Q: A phenylalanine sits between the cysteines of the active-site motif in this target, a glutaredoxin from a Deltaproteobacteria bacterium. Where does the minibinder sit?
Target sequence: MARVTMYTTTVCPFCMQAKRLLRERGISYEEINVETDASLRDEMISRAAGRRTVPQIFIDDAHVGGYVELRALADRGGLAHLP
Starting binder: DNSSSLSKLTKEAKEKIDELVEKYKDKEDEESIKKMASEMKKVLSDEFKENGFEPTEEILEIFEEEILLYIEENENVTDYFMAWFEFLLEKLKQ

Structure prediction before any mutation:
């Protein structure tokens, strides 16, 4: 089963929108809040090919991107097979 | 009716941000990037202040730090600003 992972911070409107998008589709996700942990933020940046913004979203090990990329993927049916 | 008034406010804010994006579109120096972020913060603050709701200094500082990253990484700055704008509008309704 594919797993969705989202790196977030606490006050993050795009994170809220991304969570809403997944929740509306019944898609489970693991949230990793990086706000106070530099090692988690470094992990995010490394996995996201250097991107420092939040959210950063992955399906298993595949980098989707941030909210805009997740929305575009959803709009073209790319999330239809997730549990 | 606050919904109608806030919808007009959203349209005005988007227009102001689109103008700022065009004003700074070819400017990549550190000073211009910081100035763009500061001007976007001012638009956010002014739009809500006119409606009797001023965001806290803490919220505005968080916004400025985050929009600066979006500008630096050449991401969807307008979409991000509008997400912040909508976030604050929801707080007003509560």

A: Its third and fourth helices lie around that residue, target F14, reaching from V11 and P13 to the loop bearing R51, R52 and T53. All structures and binding effects here are computed, not measured.

Q: Binder E66 grazes target V54, and E72 forms a salt bridge with target R52. Would you keep E66Y/E72M or drop it?

A: Drop it; predicted binding suffers. No reliable pose emerges. Methionine cannot form that bridge, but neither substitution can be blamed individually.

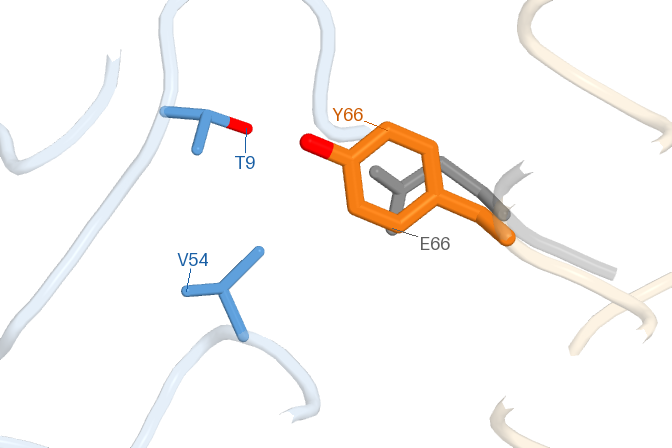
E66Y near target T9 and V54, with the old side chain gray, the new one orange and target residues blue. Throughout, dashed lines are the polar contacts of just the one model drawn; the text goes by what most predictions agree on, which may be fewer bonds.

Q: Binder D79 brushes target F14. Should I prioritize D79Y?

A: No, predicted binding falls. The complex is too uncertain to explain why, though the ring may crowd this edge.

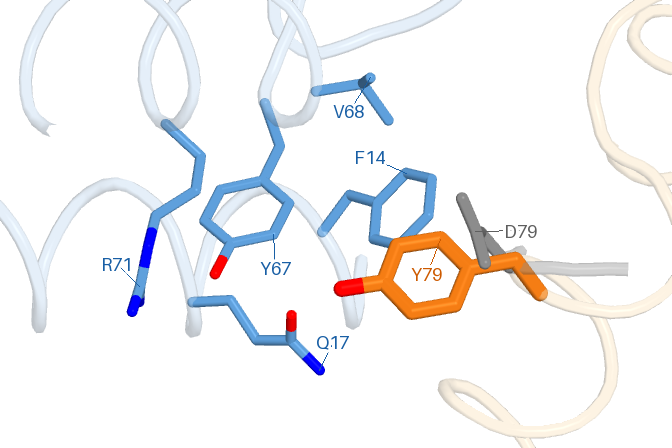
D79Y near target F14, Y67 and V68.

Q: Binder I17 has no steady contact, E73 bonds to target R52's backbone and side chain, and W84 rests on target V11 and P13. What does I17L/E73D/W84Y do to affinity?

A: It reduces predicted affinity. The binder has no dependable placement; shortening two interface side chains may cost their contacts.

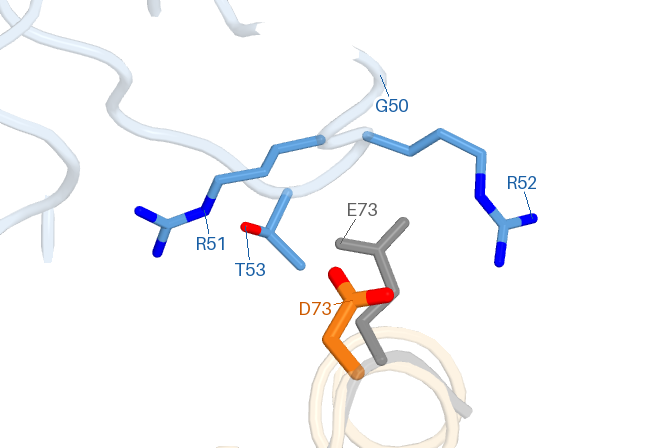
E73D, laid onto the earlier design's pose, near target R51, R52 and T53.

Q: Binder N74, in a loop, has no lasting contact, while F87 covers target V11, P13 and M16. How would N74G/F87M fare?

A: Likely better, so this becomes the working design. M87 lies against P13 and M16, and G74 stays off the target. Flexible methionine may fit this nonpolar patch better, or glycine may ease the turn.

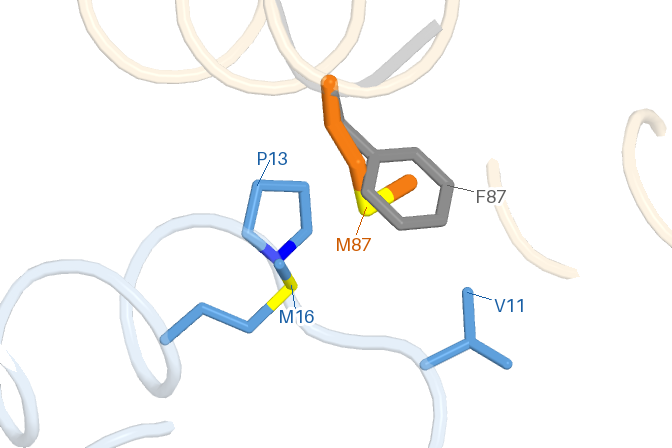
F87M beside target V11, P13 and M16.

Q: Binder E72 pairs with target R52. Keep E72P or drop it?

A: Drop it; modelled binding weakens. The bridge disappears, as do binder Y70's hydrogen bond to the target V54 backbone and binder N76's contact with target V68. Proline probably distorts the helix besides removing the charge.

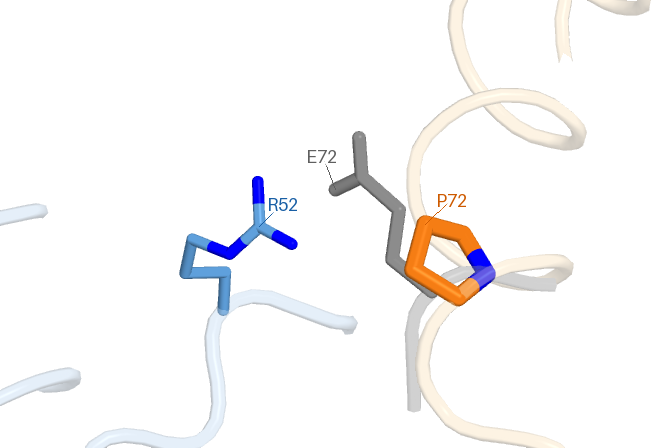
E72P near target R52.

Q: Binder E66 only skims target R41 and V54. Is E66H a priority?

A: Yes, predicted binding rises, and it joins the working design. H66 settles against target C12, where a compact, largely neutral ring plausibly fits better than a carboxylate.

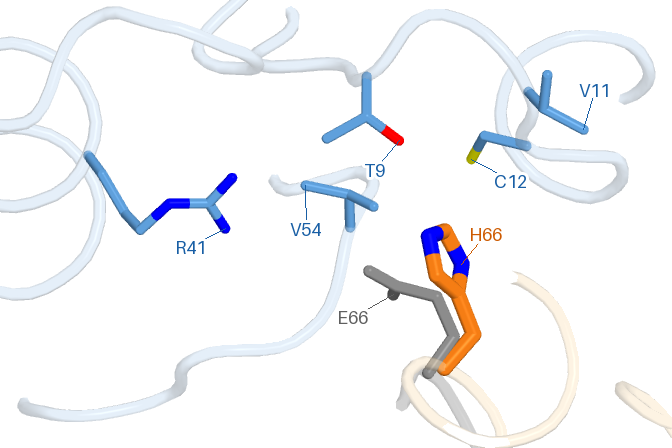
E66H near target C12, R41 and V54.

Q: Binder Y70 touches target F14 and T53 and hydrogen-bonds to V54's backbone. E72 bridges to target R52, and D79 grazes target F14, V68 and R71. What does Y70Q/E72D/D79W do?

A: It sharply reduces predicted affinity. W79 spreads over target F14, Y67, V68 and R71, but Q70 merely brushes T53 and D72 loses the bridge. Binder H66 also leaves target C12, and Y80 leaves target P13. The new packing apparently cannot repay these losses.

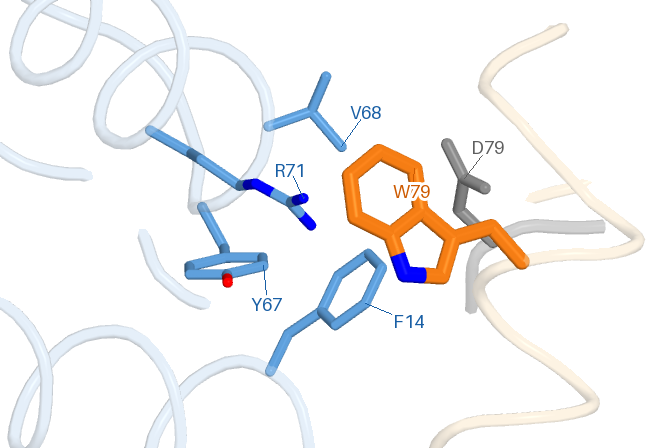
D79W among target F14, Y67, V68 and R71.

Q: Binder I62 rests on target V11; E73 lies against target R51 and T53, bonding to R52's backbone. How would I62L/E73K compare with the working design?

A: Likely far worse, with no convincing pose. Lysine beside the target's arginines suggests repulsion, though I62L could contribute.

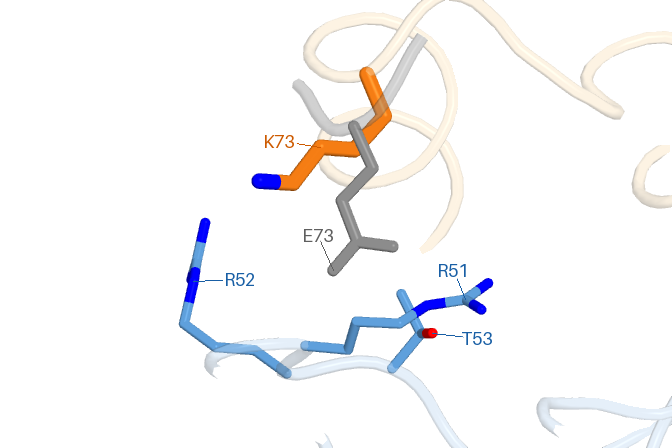
E73K near target R51, R52 and T53.

Q: Binder A83 sits against target P13 and F14. Would you keep A83L?

A: No, predicted binding suffers badly. The model cannot place the binder with confidence, perhaps because leucine needs more room than these rings leave.

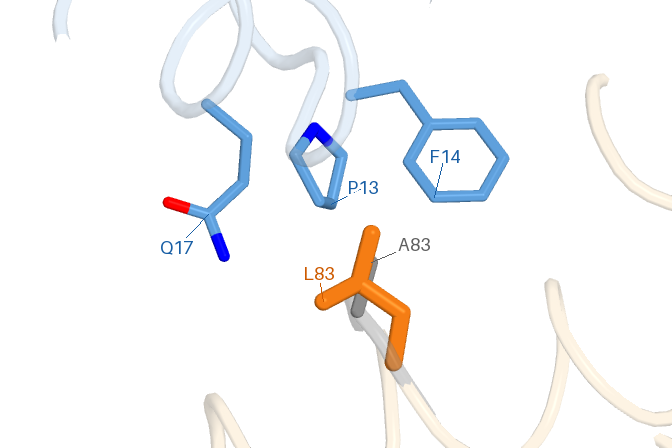
A83L beside target P13, F14 and Q17.

Q: Binder Y80 also contacts target P13 and F14. Should I prioritize Y80H?

A: No, expected binding falls. H80 retains only F14, and binder Y70 loses both target F14 and its bond to the V54 backbone. The larger ring seems to support its neighbour as well as cover P13.

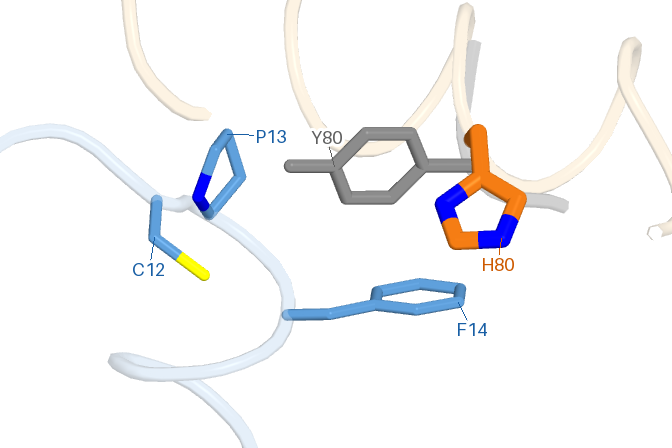
Y80H near target C12, P13 and F14.

Q: Binder L69 leans on target R52, E73 engages target R51 through T53, and D79 skims target F14, V68 and R71. What does L69D/E73P/D79E do to affinity?

A: It greatly reduces it, by prediction. D69 gains a salt bridge to R52 and E79 meets F14, but P73 loses hold of the loop. Binder H66 and Y80 slip off target C12 and P13, respectively. Proline in the helix is one plausible cause.

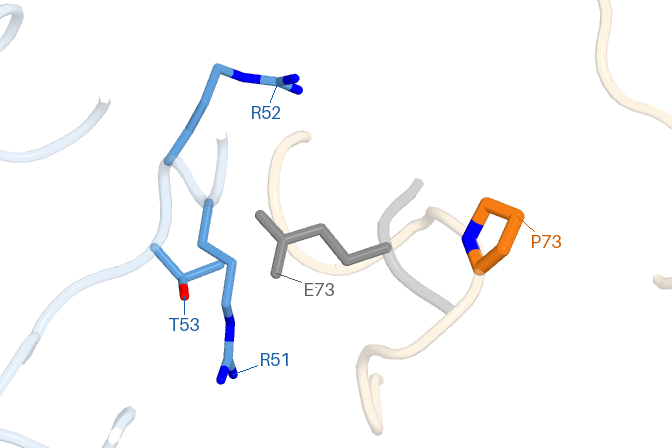
E73P near target R51, R52 and T53.

Q: Back at binder A83, against target P13 and F14, how would A83M fare?

A: Likely far worse. M83 keeps both contacts and reaches target Q17, yet H66 comes off target C12 and Y80 off P13. As leucine also suggests, bulk here may wedge the partners apart.

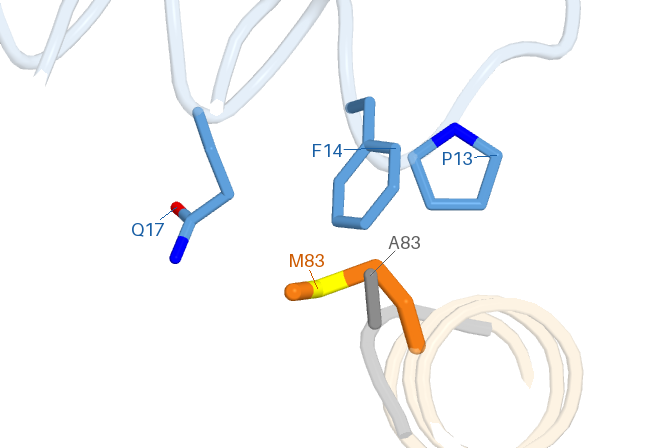
A83M beside target P13, F14 and Q17.

Q: Binder I62 touches target V11, H66 target C12, and E73 the target's R51 to T53 stretch. Keep or drop I62L/H66E/E73D?

A: Drop it; predicted binding suffers greatly. L62 retains V11, but E66 gives up C12. D73 hydrogen-bonds and forms a salt bridge with R52 while losing R51 and T53. Undoing the histidine's gain probably explains part of the decline.

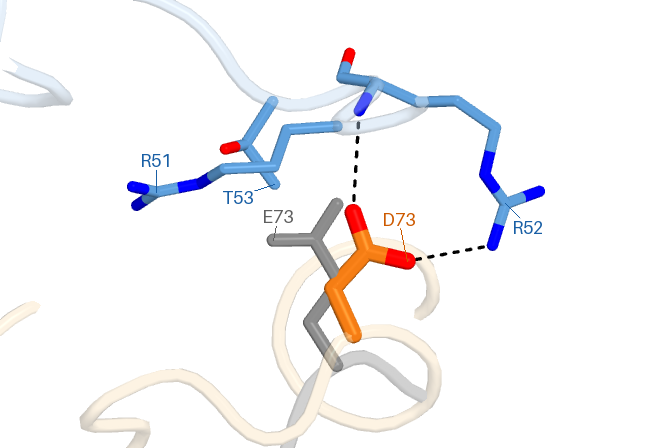
E73D near target R51, R52 and T53.

Q: Binder E73 lies along that same stretch, E75 is near the like-charged target E69, and D79 brushes target F14, V68 and R71. Should I prioritize E73Q/E75D/D79E?

A: Yes, predicted binding rises, and all three enter the working design. Q73 still lies against R51 and T53, now hydrogen-bonding to T53 instead of R52. D75 pairs with R51, though it remains near E69, and E79 only grazes F14. The new polar contacts may account for the gain.

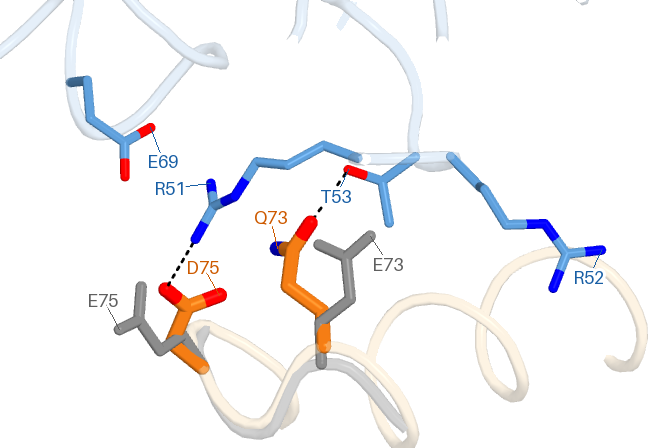
E73Q/E75D near target R51, R52, T53 and E69.

Q: Binder E79 has just that light touch on target F14. What does E79D do?

A: It leaves predicted affinity about the same, so E79 stays. D79 skims target F14 and V68; binder N76 gains a hydrogen bond to target E69, while M87 loses a contact with target V11. This points to Q73, D75 or both as the source of the previous gain.

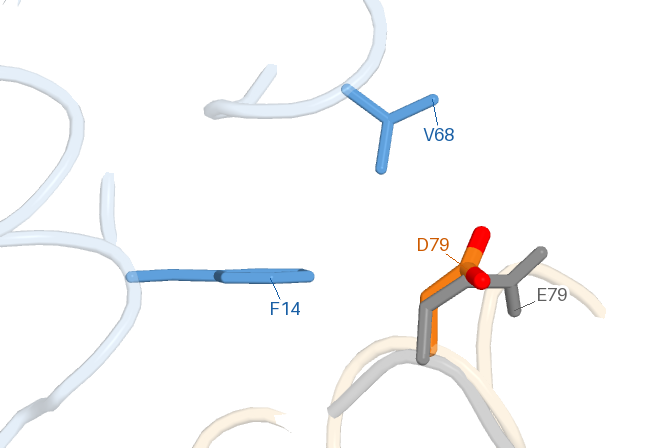
E79D near target F14 and V68.

Q: Binder D75 bridges to target R51 near E69, and E79 brushes target F14. How would D75L/E79L compare?

A: Likely far worse. L75 meets target T53 and L79 meets F14, but the bridge is gone. Binder Q73 swaps T53 for the target G50 and R52 backbones, and N76 leaves target V68. Nonpolar contact seems a poor replacement for these polar pairings.

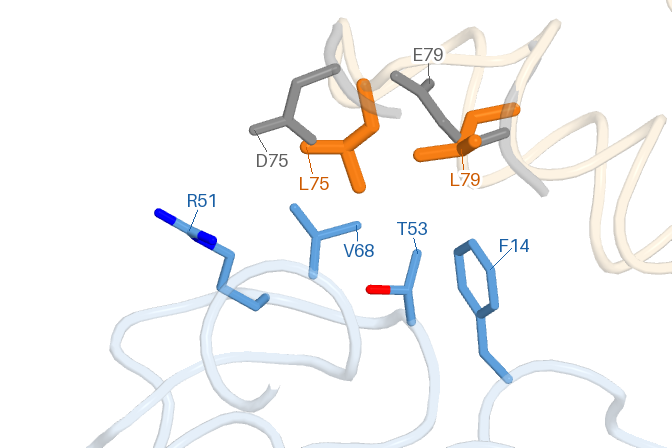
D75L/E79L near target F14, R51, T53 and V68.

Q: Binder Q73 touches target R51 and bonds to T53, while A83 abuts target P13 and F14. Would you keep Q73S/A83I?

A: No, modelled binding drops steeply, and no trustworthy pose remains. Isoleucine fits the pattern of crowding at 83, and serine may also be too short to reach the loop.

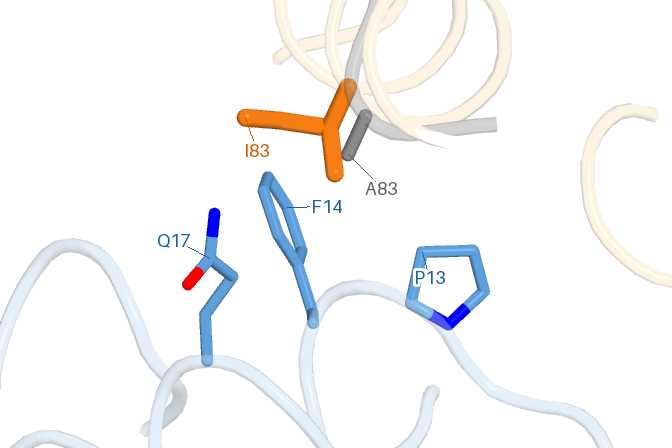
A83I beside target P13, F14 and Q17.

Q: Binder H66 contacts target C12, and E72 and D75 pair with target R52 and R51, respectively. Is H66M/E72Y/D75A worth prioritizing?

A: No, predicted binding falls a long way. M66 just grazes target V54, Y72 and A75 make no steady contact, and binder Q73 loses target R51 and T53. Removing both acids probably releases the arginine loop, though M66 may share the cost.

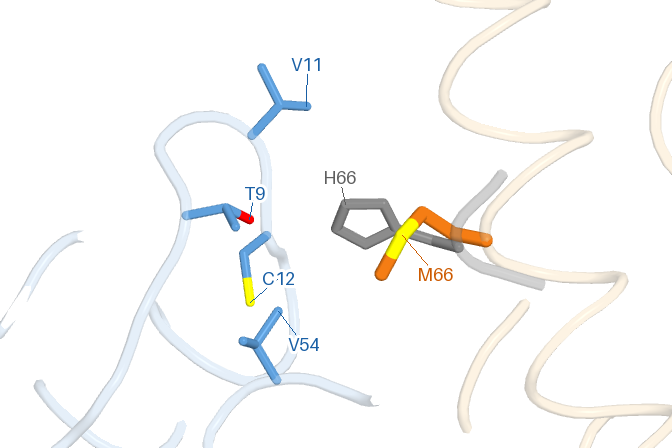
H66M near target V11, C12 and V54.

Q: Which design is best overall, and what does this target want?

A: The best carries E66H/E73Q/N74G/E75D/D79E/F87M. It is predicted to bind far better than the start, with a confidently modelled interface.
Final sequence: DNSSSLSKLTKEAKEKIDELVEKYKDKEDEESIKKMASEMKKVLSDEFKENGFEPTEEILEIFEEHILLYIEQGDNVTEYFMAWFEMLLEKLKQ

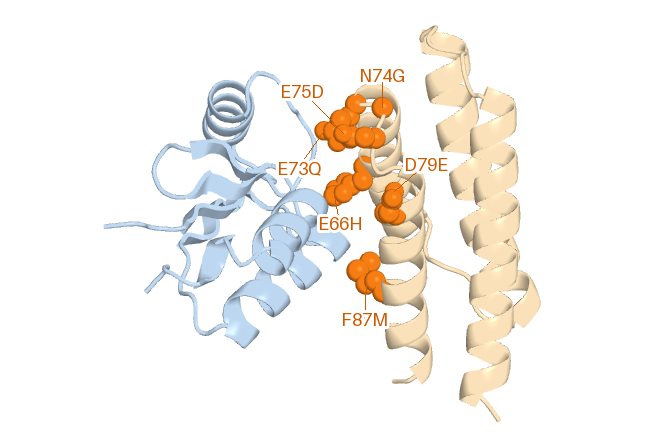
The final complex, with the target pale blue, the binder pale orange and side chains that differ from the start as orange spheres.

A: The predictions favor close packing around target V11 through F14: binder Y70 and Y80 against F14, H66 on C12, and a small A83 beside P13 and F14. Binder I62, W84 and M87 cover V11, though their individual contributions are not isolated. Along the target's R51 to T53 loop, the favored arrangement has acids at binder 72 and 75, L69 against R52, and Q73 bonding to T53. Either acid serves at binder 79. The predictions argue against bulk at 83, large rings at 79, histidine at 80, proline in the third helix, and probably positive charge facing the arginines.